A cysteine, the only one in its chain, sits on a β-strand among the hydrophobic side chains of this binding site. The target is a DUF4288 domain-containing protein from Leptospira selangorensis, possibly just one domain of it.

Target sequence: MIHLYVVWFQDDLLPEDDQDYEWVACMLIDADSKEKALQWGDHLSRGYIKNTNLIILKSYLDEYINNEENNQLPLIKYGKSYTDDHIGW

Starting design, a helical minibinder of 90 residues: MSIEKMVQLFQRRFLRAIGRNPGVFDNEEKEKRAVEEIREAFYEKVAGEDVDEELVEEVLELFLEKVRNSKEPIVSVMLAYYEILKKYSQ

Computed backbone of the complex, before any changes:
Amino acid sequence: MIHLYVVWFQDDLLPEDDQDYEWVACMLIDADSKEKALQWGDHLSRGYIKNTNLIILKSYLDEYINNEENNQLPLIKYGKSYTDDHIGW
Amino acid sequence: MSIEKMVQLFQRRFLRAIGRNPGVFDNEEKEKRAVEEIREAFYEKVAGEDVDEELVEEVLELFLEKVRNSKEPIVSVMLAYYEILKKYSQ
Repeated sequence: MIHLYVVWFQDDLLPEDDQDYEWVACMLIDADSKEKALQWGDHLSRGYIKNTNLIILKSYLDEYINNEENNQLPLIKYGKSYTDDHIGW
Repeated sequence: MSIEKMVQLFQRRFLRAIGRNPGVFDNEEKEKRAVEEIREAFYEKVAGEDVDEELVEEVLELFLEKVRNSKEPIVSVMLAYYEILKKYSQ
């Protein structure tokens, strides 16, 4: 099943009034459960912010409606690693 | 300014707007306000760079067309991102 994972980051290098101080990234995760999709998204997000000044403010799964147009979007499979360019942070 | 940077900045602005207010692009008055904030934030970020303002408005409108009244506005932003890169990365 494909799940829409959403994560909010805070960039501590920026002043609080910068529009990039808080920003949002998302990815489509193929996993057997919502719990696995959330866990994998969080795993990838923690790897992304390693050795950075970013922190994770929150993450969640949003409603996802599967349709053919979305097949052009990058897909993240549970348990697999991807480049930052593939994820699209 | 590269098209890649432009689309990334707009993706972040649109995702943030939707994350703060999921229904923002379902209401004409909310949409107008959000678009003005997104445009202002874009130009503040790129102040001092040489930007093609006509292209900026085209890219902004393409994102807006995708998210307006969308059942899944976050996915619509993702689609706009890739479609615009495909269109203008030649």

All structures and outcomes here are computed predictions, untested by experiment. Each step mutates the binder and compares it with the current lead, initially the starting design.

## Step 1: Positions 3 and 72

Which ranks higher for predicted binding, I3->K/E72->D or the current lead?

Result: The current lead. Position 3, in helix 1, makes no lasting target contact either way. In the binder's loop, D72 keeps the glutamate's hydrogen bond to the backbone of target I65 but no longer packs against Y64. This pairing cannot show which mutation is responsible.

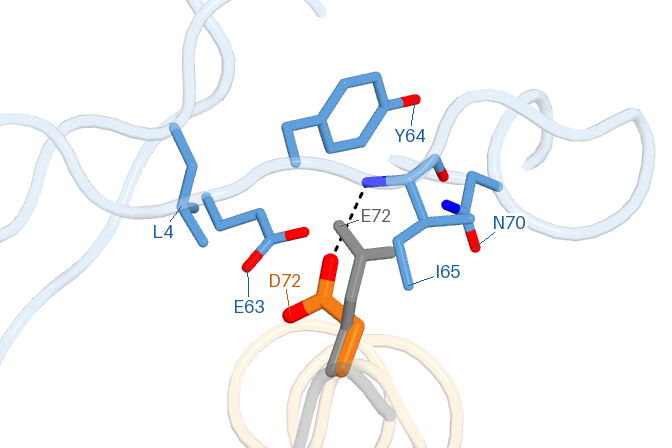
E72->D near target Y64 and I65, with the old side chain gray, the new one orange and target residues blue. Throughout, dashed lines are the polar contacts of just the one model drawn; the description keeps to bonds found in a majority of the models.

## Step 2: Position 79

Before ordering L79->Q, should we expect it to hurt binding?

Result: No, it looks essentially neutral, and the lead stays. In helix 4, leucine rests against target E69, Q72 and L73. Glutamine keeps the L73 contact and hydrogen-bonds to N70, suggesting that this partly polar patch accepts either chemistry.

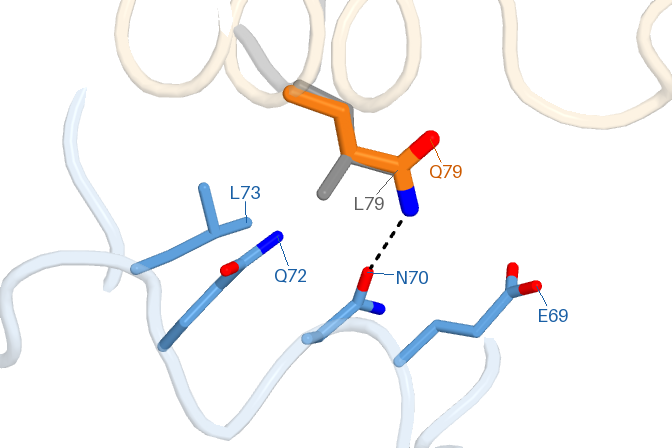
L79->Q with target E69, N70, Q72 and L73.

## Step 3: Position 13

Does R13->H make the modelled binder less effective?

Result: Yes, less effective. Arginine in helix 1 forms a salt bridge with target D20, whereas histidine only grazes Q19 and D20. A shorter, mostly uncharged side chain probably serves this acidic loop poorly.

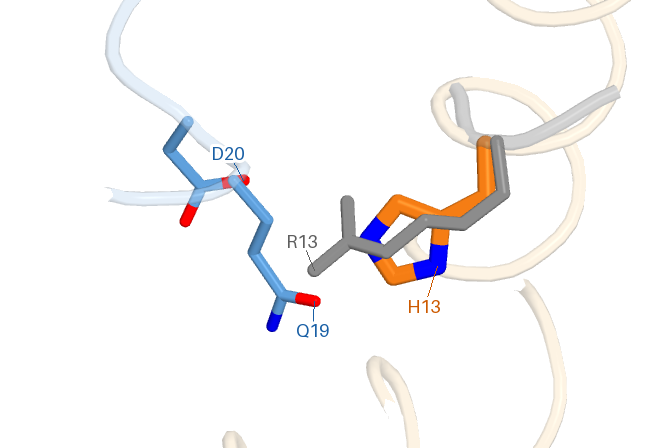
R13->H with target Q19 and D20.

## Step 4: Positions 45 and 74

Claim: K45->I/I74->E is predicted to improve on the current lead. Agree or disagree?

Result: Disagree; it ranks far worse, and the binder cannot be placed reliably. Originally, K45 in helix 2 pairs with target D18 and D20, while I74 in helix 4 contacts target L4 and C26. Removing salt bridges and putting charge against a hydrophobic surface could each be costly.

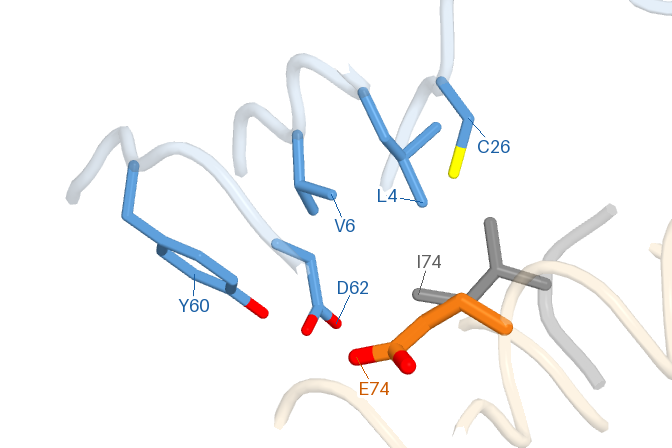
I74->E with target L4, V6 and C26.

## Step 5: Position 72

Would predicted binding be better or worse after E72->R?

Result: Worse. Arginine gains a salt bridge with target E63 but gives up the Y64 packing and the hydrogen bond to the I65 backbone. That backbone bond may be worth more than the new charge pair.

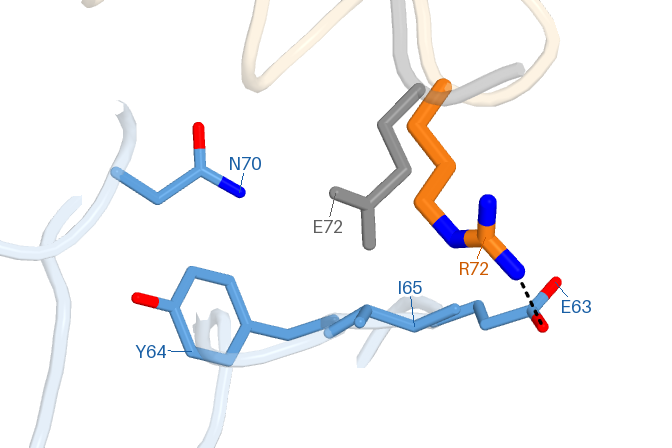
E72->R with target E63, Y64 and I65.

## Step 6: Positions 12 and 79

Could R12->K/L79->F loosen the binder's predicted grip?

Result: Yes, it loosens. In helix 1, lysine still lies against target W23 but lacks arginine's hydrogen bond to the W89 backbone. F79 adds contact with target N70, while binder K66 and K45 lose their salt bridges to E69 and D18, respectively. Either mutation could contribute.

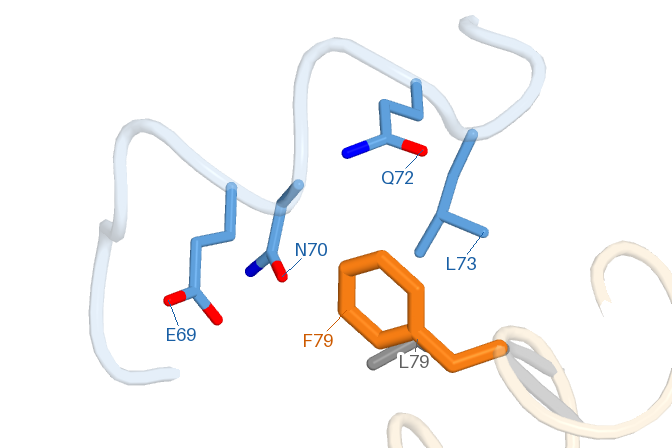
L79->F with target E69, N70, Q72 and L73.

## Step 7: Position 82

Rank Y82->V against the current lead: which is expected to bind more strongly?

Result: The variant, which becomes the lead. In helix 4, tyrosine touches target L73 and P74, whereas valine touches Q72 and L73. Binder Q11 also gains a hydrogen bond to the target's G88 backbone. The smaller side chain may let the helix settle more comfortably.

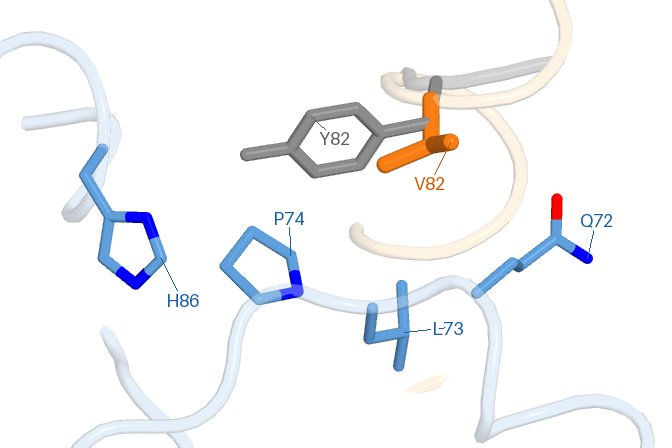
Y82->V with target Q72, L73 and P74.

## Step 8: Position 41

If A41->S goes on the order sheet, is binding expected to suffer?

Result: No, it appears neutral, and the lead is unchanged. Serine in helix 2 preserves alanine's contact with target Q19 and adds a hydrogen bond to it. That bond may simply replace one with water.

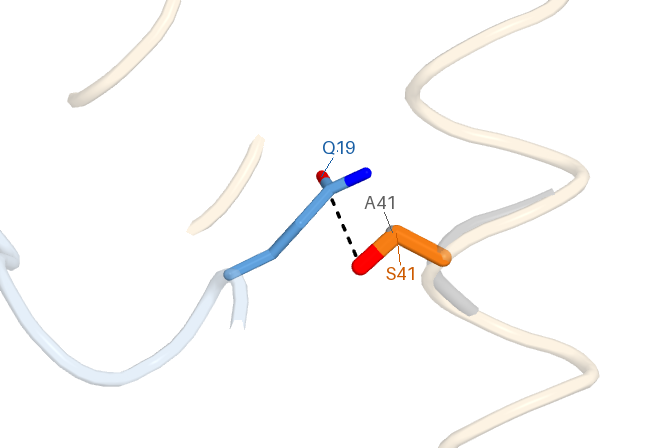
A41->S with target Q19.

## Step 9: Positions 20 and 86

Does R20->Y/K86->F reduce the binder's predicted effectiveness?

Result: No, it looks equally effective and is not kept. In helix 1, R20 only brushes target W8, while tyrosine packs against it and hydrogen-bonds to E22. In helix 4, F86 loses lysine's faint contact with target Q72. The added contacts bring no evident net gain.

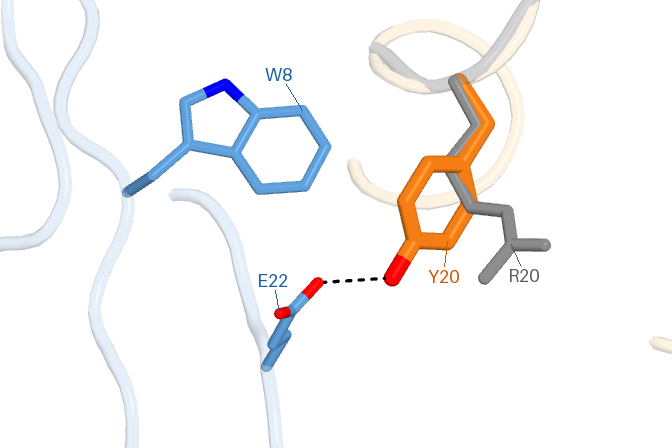
R20->Y with target W8 and E22.

## Step 10: Positions 8 and 12

Claim: Q8->W/R12->M has stronger computed binding than the current lead. Agree or disagree?

Result: Disagree; it comes out weaker. Glutamine in helix 1 skims target W89, and tryptophan does little more at G88 and W89. M12 retains the target W23 contact but has no side-chain hydrogen-bond donor. Binder Q11 and R16 also lose bonds to the target backbone, which may contribute.

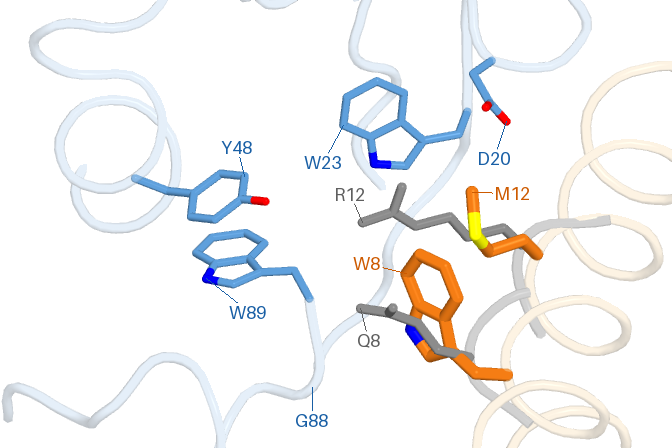
Q8->W/R12->M with target W23, G88 and W89.

## Step 11: Positions 8 and 74

After Q8->K/I74->L, should the modelled binder bind better or worse?

Result: Better, and both mutations enter the lead. Where glutamine hardly reaches the target, K8 hydrogen-bonds to the backbone of G88 and W89, although binder Q11 loses its G88 bond. L74 preserves isoleucine's packing against target L4 and C26. Lysine's reach is a plausible explanation, but neither mutation is tested alone.

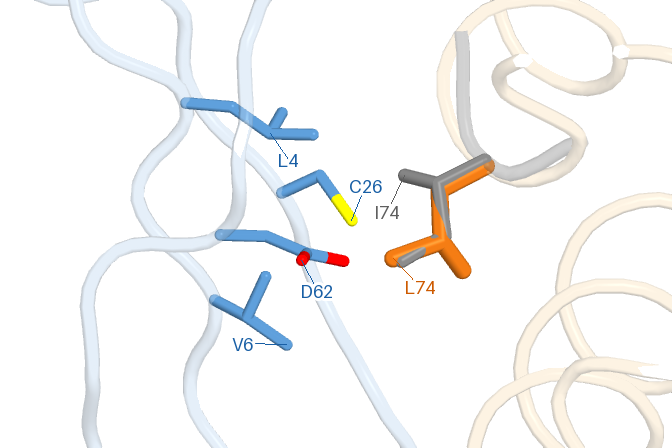
I74->L with target L4, V6 and C26.

## Step 12: Position 72

Might E72->D cost the binder some of its predicted grip?

Result: No, the grip is about the same, and E72 stays. Aspartate loses the packing against target Y64 and I65 yet keeps the I65 backbone hydrogen bond, apparently the more important contact. Step 1's setback may therefore reflect I3->K or the different lead.

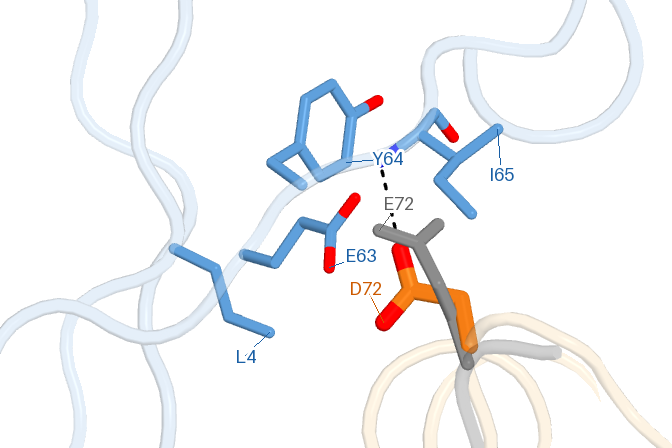
E72->D with target Y64 and I65.

## Step 13: Positions 37 and 79

Which is predicted to bind more strongly, E37->P/L79->F or the current lead?

Result: The current lead. Proline removes a slight contact with target Q19 and may distort helix 2. Phenylalanine trades leucine's contact with target Q72 for N70, and the salt bridges to target D18 and E69 disappear, as in step 6. Both F79 variants fare worse, but each carries a second mutation.

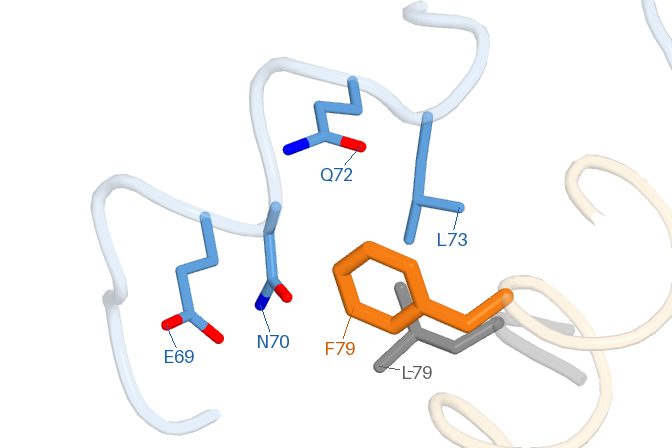
L79->F with target E69, N70, Q72 and L73.

## Step 14: Positions 74 and 83

Before we order L74->Y/E83->Q, does it harm computed binding?

Result: No, it is roughly neutral, so the lead stands. Y74 extends leucine's contacts to target V6 and D62 and hydrogen-bonds to Y60. In helix 4, Q83 replaces a like-charge approach to target E69 with a hydrogen bond, but loses the bond to Q72. These contacts do not explain the lack of improvement.

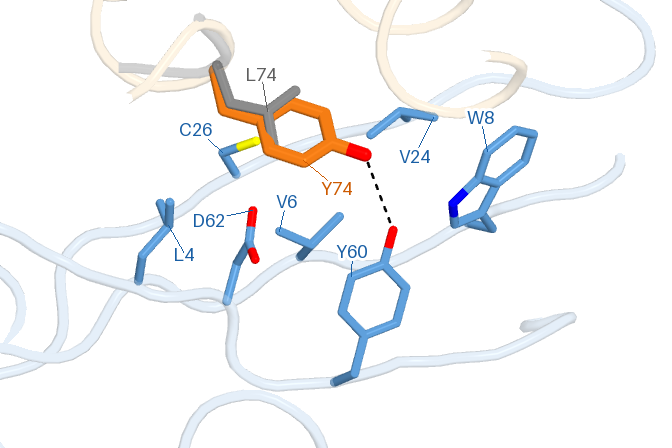
L74->Y with target L4, V6, C26, Y60 and D62.

## Step 15: Position 78

Is M78->Y expected to render the binder less effective?

Result: Yes, far less effective. Methionine in helix 4 nestles against target C26, L28 and L73. Tyrosine hydrogen-bonds to the C26 and G88 backbone but loses L28, while binder L74 shifts from target L4 to V6. The rigid ring probably fits this hydrophobic patch less well than flexible methionine.

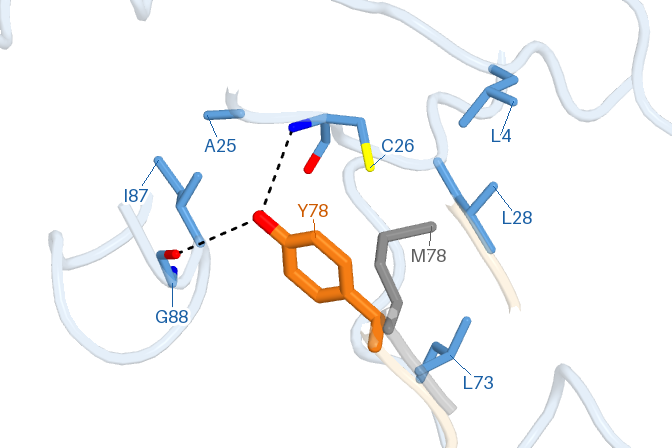
M78->Y with target C26, L28, L73 and G88.

## Step 16: Positions 13 and 78

Claim: R13->F/M78->A beats the current lead in predicted binding. Agree or disagree?

Result: Disagree; it is far worse. F13 still touches target Q19 but cannot form the D20 salt bridge, which binder R12 takes up. A78 reaches only target L73, leaving C26 and L28. Both losses plausibly matter, though their shares are unknown.

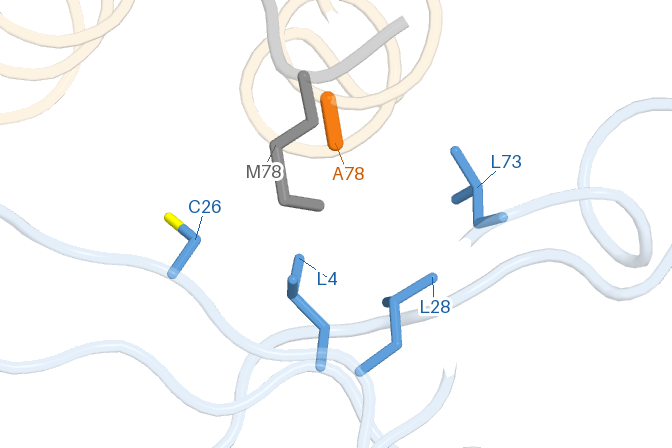
M78->A with target C26, L28 and L73.

## What the predictions favor

The best design overall carries Q8->K/I74->L/Y82->V. It is predicted to bind better than the starting design, with a confidently modelled interface.

Final sequence: MSIEKMVKLFQRRFLRAIGRNPGVFDNEEKEKRAVEEIREAFYEKVAGEDVDEELVEEVLELFLEKVRNSKEPLVSVMLAYVEILKKYSQ

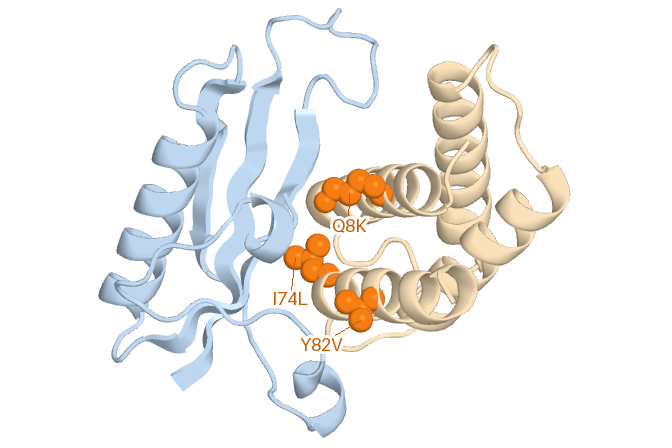
The final complex, with the target pale blue, the binder pale orange and side chains changed from the start as orange spheres.

Against target L4, C26, L28 and L73, the predictions favor hydrophobic side chains that fit: leucine at binder position 74 and methionine at 78. Nearby, valine is preferred to tyrosine at 82, and 79 accepts leucine or glutamine.

Around this patch, they favor long, positive side chains: binder R13 and K45 facing the acidic D18–D20 loop, K8 reaching the G88 and W89 backbone, and R12 against W23. An acidic residue at binder position 72 maintains the bond to the target's I65 backbone.

The modelled results argue against tyrosine at 78, histidine at 13 and arginine at 72. On the weaker evidence of paired mutations, also avoid charge at 74, alanine at 78, phenylalanine at 79, and replacing R12 or K45.